The target was a bacterial purine-nucleoside phosphorylase.

Target sequence: MKILVSRCLLGEPCRYDGRGMPSPGVVALQQAGHTLVPACPEVLGGLPTPRPPAEVQPDGRVVNRLGEDVTGQYQKGAQSALELAVSQGCTVAVLKARSPSCGSRQIYDGTFTGTKIPGQGITAGLLRKAGIQVLDEEELEGSGLL

Starting minibinder sequence: GSRRAERELERAAQRFRRQVDRVHNRLAAEYFYLVRKYGLGKAEQLELGEEYEDKAYLAYSELPVGYDAEKREIIRRANQ

This is the structural model for those sequences.
Amino acid sequence: MKILVSRCLLGEPCRYDGRGMPSPGVVALQQAGHTLVPACPEVLGGLPTPRPPAEVQPDGRVVNRLGEDVTGQYQKGAQSALELAVSQGCTVAVLKARSPSCGSRQIYDGTFTGTKIPGQGITAGLLRKAGIQVLDEEELEGSGLL
Amino acid sequence: GSRRAERELERAAQRFRRQVDRVHNRLAAEYFYLVRKYGLGKAEQLELGEEYEDKAYLAYSELPVGYDAEKREIIRRANQ
Repeated sequence: MKILVSRCLLGEPCRYDGRGMPSPGVVALQQAGHTLVPACPEVLGGLPTPRPPAEVQPDGRVVNRLGEDVTGQYQKGAQSALELAVSQGCTVAVLKARSPSCGSRQIYDGTFTGTKIPGQGITAGLLRKAGIQVLDEEELEGSGLL
Repeated sequence: GSRRAERELERAAQRFRRQVDRVHNRLAAEYFYLVRKYGLGKAEQLELGEEYEDKAYLAYSELPVGYDAEKREIIRRANQ
């Protein structure tokens, strides 16, 4: 099947800190015969690499460590990722855990203290609303995709 | 003008990259040392790995403040 994946999980250096985060589970998805469709919603939304980290606020805005409101960029990137997923026929996405855009189960709480809460990133939420199943790279074992 | 600014921006980016690498290299070494020393199983490795990511995130979160200020100053001088 076609699976939307966070580009950093393929090792692309597009994370906020300018690093990749290659995932052995993503390699296993390719070996299982899936076609991977890469996206970095934060870059698609116009954010630079590297960039200050950002966290979702209690009011729903996304604010970075410099105090800048980057909600619009996150929303634009999420929409672009959704459009790509739909156009490519993706019914599943595997996104980077704990990201303010891609987090599937947890996000940082908006305080920049390393505190995590249950929740989903902007892109993860938009994809789920459109009926796309969202997992993170830590959920691949037992997912049925391997 | 812009040639000097480009070199200064490149040097600033290299310094920033080195700072980021130093954070990750130190924390990764700590993580792998603990995994090997205690022979940790898969569940414990996942928990320590998440702690490593959190520590790296926190350590990283301060670096952009200085980097952003440095870039702005380079650009400001180039526009004089």

All structures and binding outcomes described here were predicted by computation rather than measured.

The first variant carried the binder mutations Arg17Ala and Asp68Leu. Relative to the starting design, its predicted affinity was lowered. Position 17, in helix 1, made no lasting contact with either side chain. In helix 2, Leu68 kept the aspartate's contact with target Leu66 and also reached Pro52, while binder Glu50 stopped packing against target Arg98. The effects of the mutations could not be separated, and the starting design remained the running best.

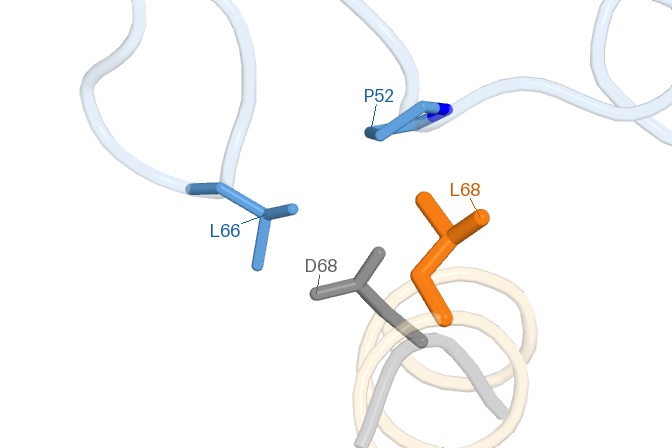
Asp68Leu beside target Pro52 and Leu66, with the old side chain in gray, the new one in orange and target residues in blue. Throughout, dashed lines are the polar contacts of just the one model drawn; the text counts only contacts that most of the models share.

Judged against the running best, His24Tyr conferred improved predicted binding. In helix 1, the histidine had hydrogen-bonded to target Asp17 and rested against Arg19. Tyrosine preserved these interactions and also packed against Asp17, suggesting that its larger ring covered this loop better. Although binder Glu50 lost its packing with target Arg98 and its salt bridge to Lys116, Tyr24 was carried forward.

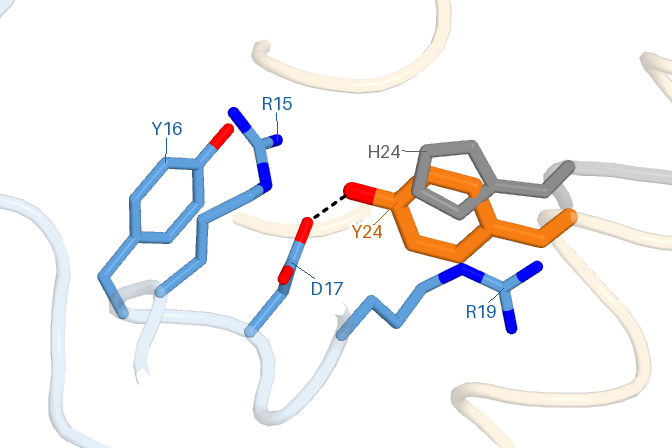
His24Tyr with target Arg15, Tyr16, Asp17 and Arg19.

After Tyr60Trp, the binder was expected to bind far more loosely. Tyr60, in helix 2, had lain against target Tyr16, Asp17 and Pro53 while hydrogen-bonding to the backbone of Tyr16 and Arg51. Tryptophan could not be placed reliably. Being bulkier and lacking the hydroxyl, it probably could not reproduce that fit, and Tyr60 was kept.

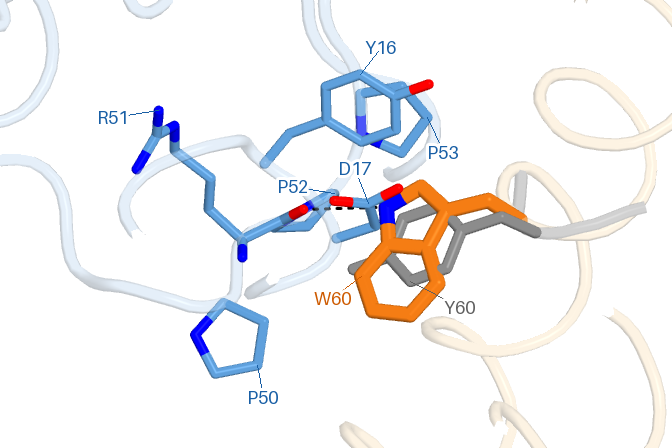
Tyr60Trp with target Tyr16, Asp17 and the Pro50 to Pro53 loop.

Glu53Phe lowered the predicted affinity relative to the running best. The helix 2 glutamate had formed salt bridges with target Lys96 and Arg98 and touched Met21, whereas phenylalanine retained only the Met21 contact. Losing the charge pairing apparently outweighed any relief from removing an acid near target Glu138. The mutation was dropped.

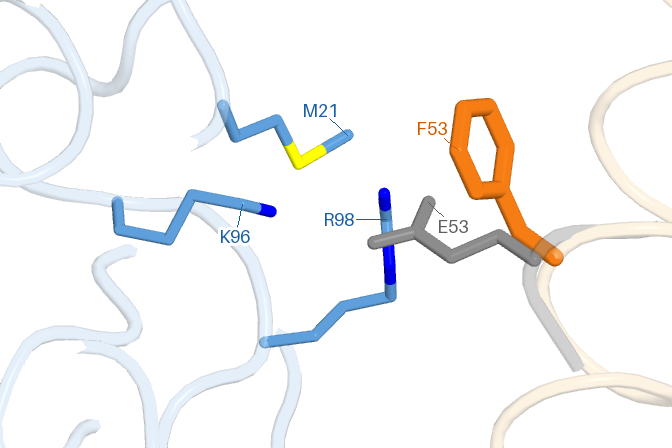
Glu53Phe with target Met21, Lys96 and Arg98.

Against the running best, Tyr24Met with Glu53Ile conferred greatly diminished computed binding. Met24 still leaned on target Arg19 but gave up the hydrogen bond and packing with Asp17. Ile53 only grazed target Arg98 and Tyr108, forfeiting the salt bridges and the Met21 contact. Either loss of polar interactions could have contributed, and neither mutation was retained.

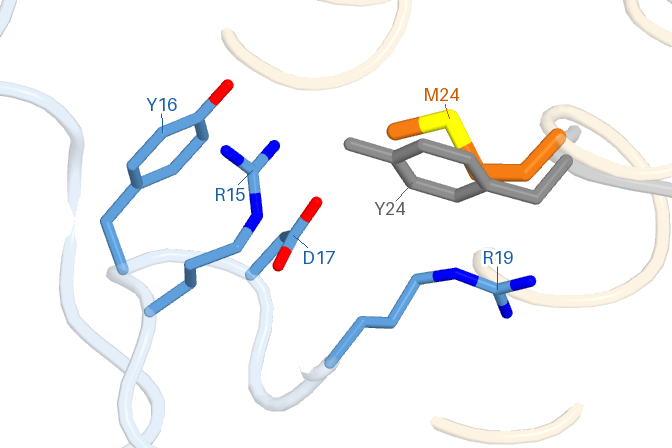
Tyr24Met with target Arg15, Tyr16, Asp17 and Arg19.

After Glu50Ile and Ala56Tyr, both in helix 2, the binder was predicted to bind tighter. Glu50 had only brushed target Arg98 and Lys116, whereas isoleucine packed against Arg98 and Glu138. Ala56 had made no stable contact, but tyrosine hydrogen-bonded to and lay against target Asp17, a role that binder Tyr24 now lost. Binder Lys42 also gained a salt bridge to target Glu141, and binder Leu46 met target Glu138. This comparison could not apportion the gain, and both mutations entered the running best.

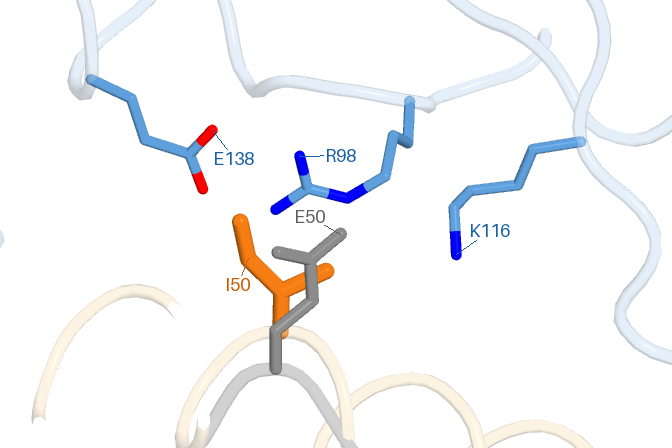
Glu50Ile with target Arg98, Lys116 and Glu138.

The next variant combined Val20Tyr and Glu62Arg, and its modelled affinity fell far below that of the running best. In helix 1, Tyr20 replaced a glancing contact with a hydrogen bond to the backbone of target Asp17. In helix 2, Arg62 abolished the salt bridge to target Arg65 and scarcely reached it, as might be expected of like charges. Binder Glu53, Asp54 and Ser61 gained contacts, but Phe16, Lys42 and Ile50 lost theirs with target Pro50, Glu141 and Arg98, respectively. The charge reversal was a plausible cause, though not tested alone, and the pair was discarded.

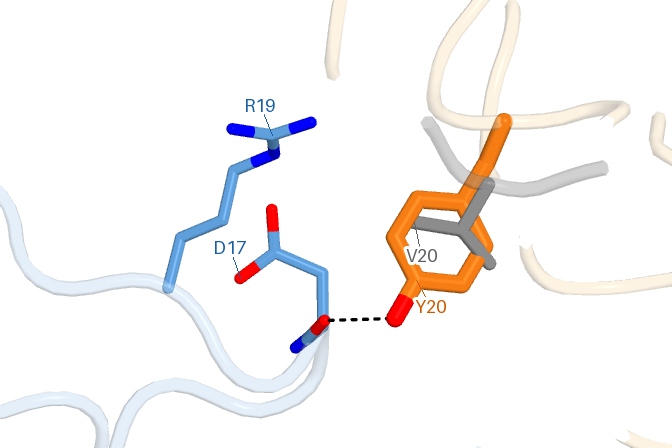
Val20Tyr with target Asp17 and Arg19.

Compared with the running best, Leu46Val with Glu53Gln conferred diminished predicted binding. The shorter Val46, in helix 2, no longer reached target Glu138. Gln53 touched target Met21 and hydrogen-bonded to Arg98, but a neutral amide could not preserve the salt bridges to Lys96 and Arg98. Binder Ile50 also came away from target Arg98. Lost packing, lost charge or both may have been responsible, and the running best was unchanged.

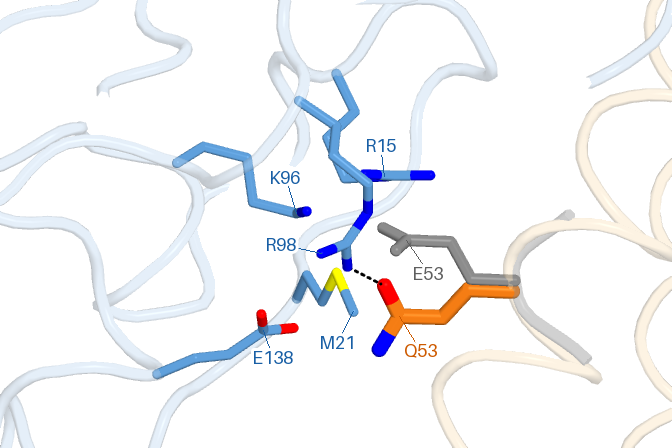
Glu53Gln with target Arg15, Met21, Lys96, Arg98 and Glu138.

After Tyr60Lys, much looser binding was predicted. The lysine's position was uncertain, so nothing could be identified to replace the tyrosine's packing or its hydrogen bonds to the backbone of target Tyr16 and Arg51. Together with the tryptophan result, this suggested that the site needed both a ring of the proper size and a well-placed hydroxyl. Tyr60 again stayed.

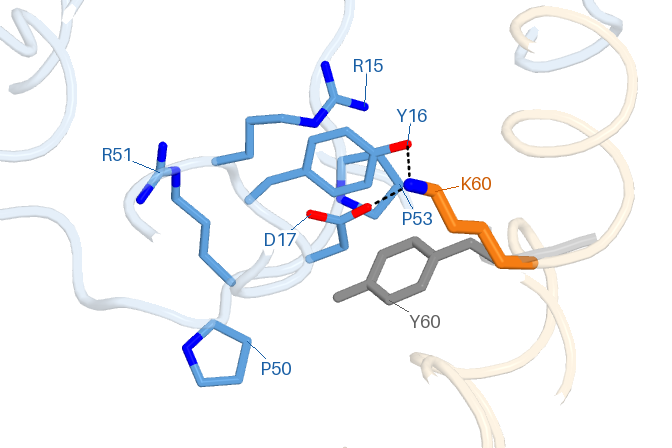
Tyr60Lys with target Tyr16, Asp17, Arg51 and Pro53.

Pro64Tyr raised the predicted affinity relative to the running best. The helix 2 proline had contacted only target Pro52, while tyrosine spread across Arg51, Pro52 and Leu66. Binder Ser61 gained a hydrogen bond to target Arg65, although binder Phe16 left target Pro50. Broader packing probably helped, and removing a proline from a helix may also have eased the backbone. Tyr64 was carried forward.

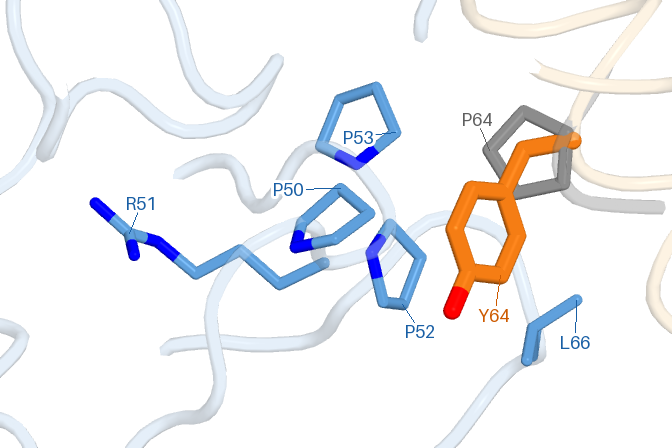
Pro64Tyr with target Leu66 and the Pro50 to Pro53 loop.

Judged against the running best, Ile50Ala with Tyr64Arg conferred sharply diminished modelled binding. Ala50 hardly reached target Arg98, and Arg64 held target Arg51 and Pro52 but not Leu66. Binder Lys42 and Leu46 lost their partners, and Tyr60 lost its hydrogen bond to the backbone of target Arg51. Binder Glu53 gained a salt bridge to target Arg15 and contact with Met21, but approached the like-charged Glu138. The damage could not be assigned to either mutation, and neither was kept.

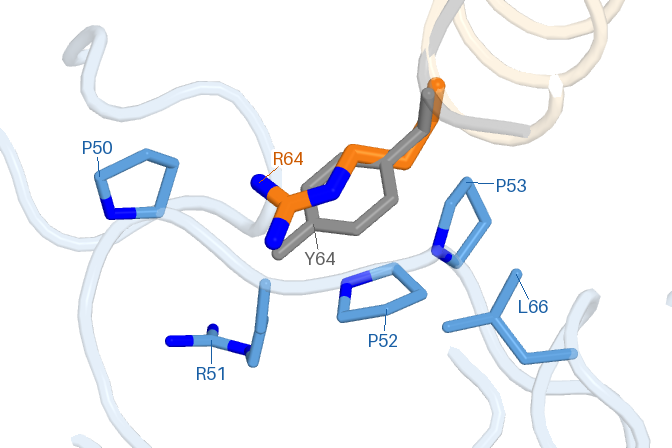
Tyr64Arg with target Leu66 and the Pro50 to Pro53 loop.

After Tyr24Arg, the binder was expected to bind about as before. Arginine packed against target Arg19 as tyrosine had, although it brought like charges together and binder Asp21 lost its salt bridge to that residue. The contacts did not explain why this cost so little; perhaps position 24 mattered less once binder Tyr56 had taken over target Asp17. The running best retained Tyr24.

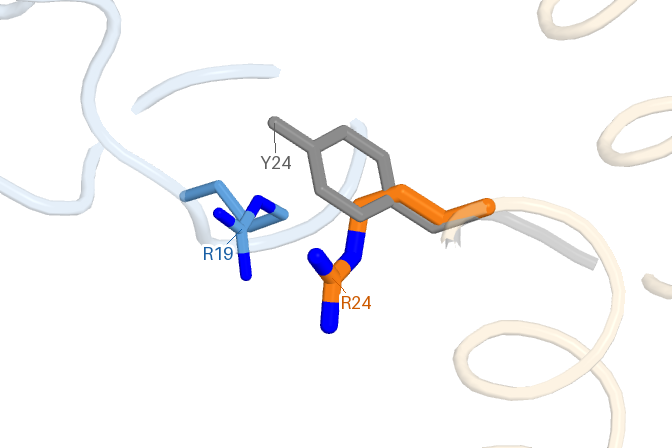
Tyr24Arg with target Arg19.

The reversion Ile50Glu neither clearly raised nor lowered the predicted affinity. Like isoleucine, glutamate lay against target Arg98. It added packing with target Lys116 and salt bridges to Arg98 and Lys116, possibly offset by its closeness to Glu138. This tolerance suggested that Ala56Tyr had supplied much of the earlier joint gain, although the background had since changed. Ile50 stayed in place.

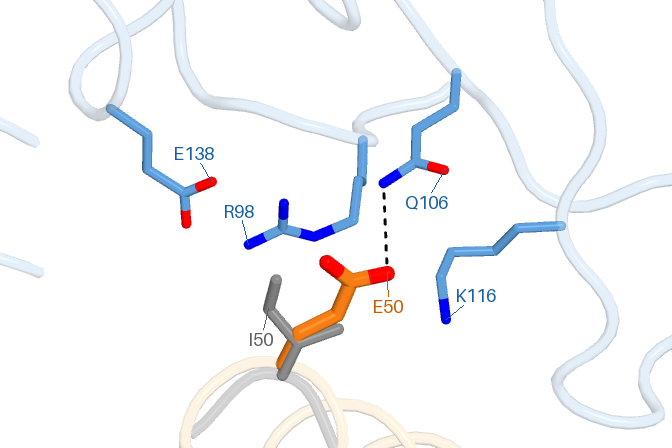
Ile50Glu with target Arg98, Gln106, Lys116 and Glu138.

Set against the running best, Asp68Leu alone conferred diminished computed binding. Either side chain contacted target Leu66, and the only contact lost was the distant salt bridge from binder Lys42 to target Glu141. Local contacts thus offered no clear explanation, but the result suggested that this mutation had also hurt the first variant. Asp68 was retained.

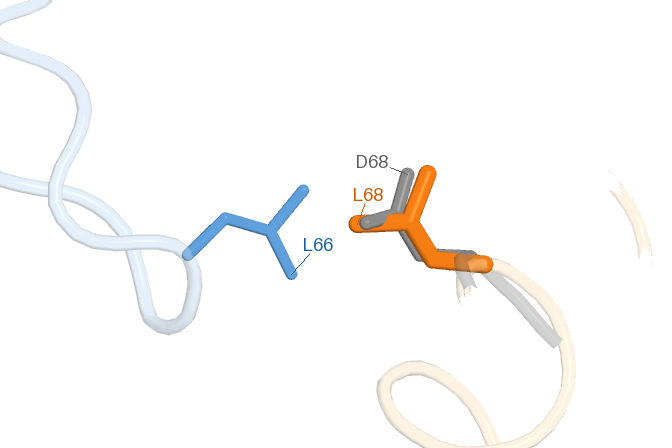
Asp68Leu with target Leu66.

After Asp54Trp, the binder was predicted to bind more loosely. The helix 2 aspartate had hydrogen-bonded to target Tyr108 and paired with Lys116. Tryptophan instead bonded to the backbone of target Thr113 and covered Gly114, which binder Leu58 no longer touched. These new contacts apparently did not repay the lost ones, and the mutation was not adopted.

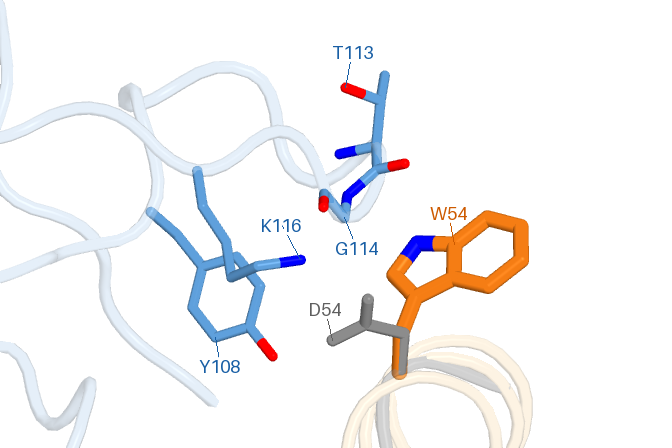
Asp54Trp with target Tyr108, Thr113, Gly114 and Lys116.

Glu53Asp with Asp54Leu greatly lowered the predicted affinity relative to the running best. Asp53 kept the charge but seemed too short for the salt bridges, merely skimming target Arg15, Met21 and Arg98. Leu54 rested against target Tyr108 and Gly114 without the former hydrogen bond or Lys116 salt bridge, and binder Leu58 again lost target Gly114. Both mutations may have contributed, and neither was kept.

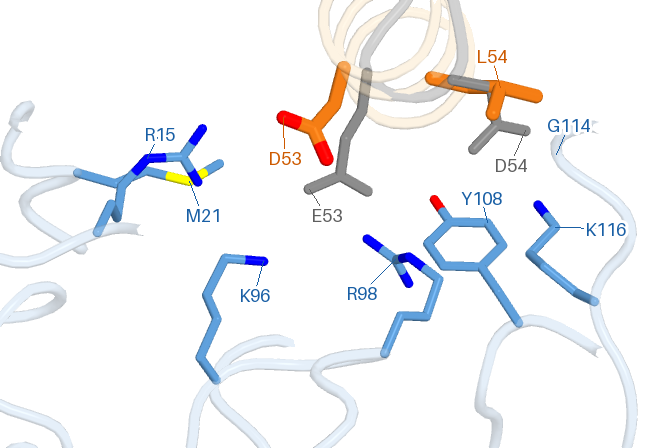
Glu53Asp and Asp54Leu with target Arg15, Met21, Lys96, Arg98, Tyr108, Gly114 and Lys116.

The best design overall carried His24Tyr, Glu50Ile, Ala56Tyr and Pro64Tyr. Its predicted binding was far better than that of the starting design, and its interface was modelled with confidence.

Final sequence: GSRRAERELERAAQRFRRQVDRVYNRLAAEYFYLVRKYGLGKAEQLELGIEYEDKYYLAYSELYVGYDAEKREIIRRANQ

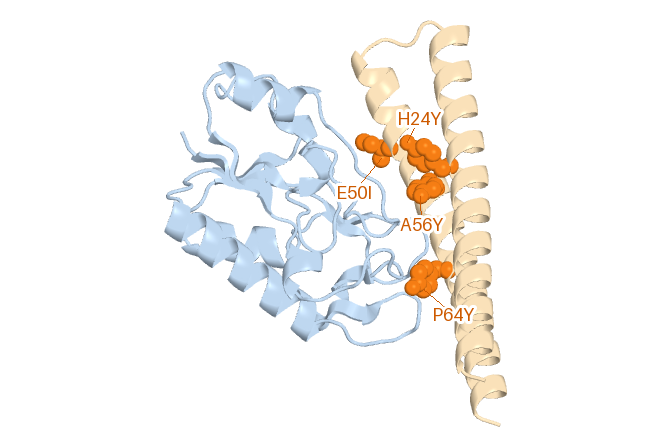
The whole final complex, with the target in pale blue, the binder in pale orange and side chains that differ from the start as orange spheres.

Overall, the predictions favored a binder whose helix 2 set tyrosines against the target's loops and acids against its basic residues. Among the tyrosines, binder Tyr60 reached the backbone of target Tyr16 and Arg51, binder Tyr56 engaged target Asp17, and binder Tyr64 covered target Arg51, Pro52 and Leu66. Binder Tyr57, set among target Tyr16, Pro53, Glu55 and Tyr108, was never varied. The preferred acids were a glutamate at position 53 for target Lys96 and Arg98, an aspartate at 54 for target Tyr108 and Lys116, and, less certainly, a glutamate at 62 for target Arg65. There was more freedom at binder position 50, which accepted isoleucine or glutamate, and at 24, which accepted tyrosine or arginine with Tyr56 present. The predictions argued against replacing binder Tyr60, placing leucine at 68, or trading the salt bridges at 53 and 54 for hydrophobic bulk. Smaller side chains at 46 and 50, tyrosine at 20, methionine at 24 and arginine at 62 or 64 were also disfavored, though each was tested only alongside another mutation.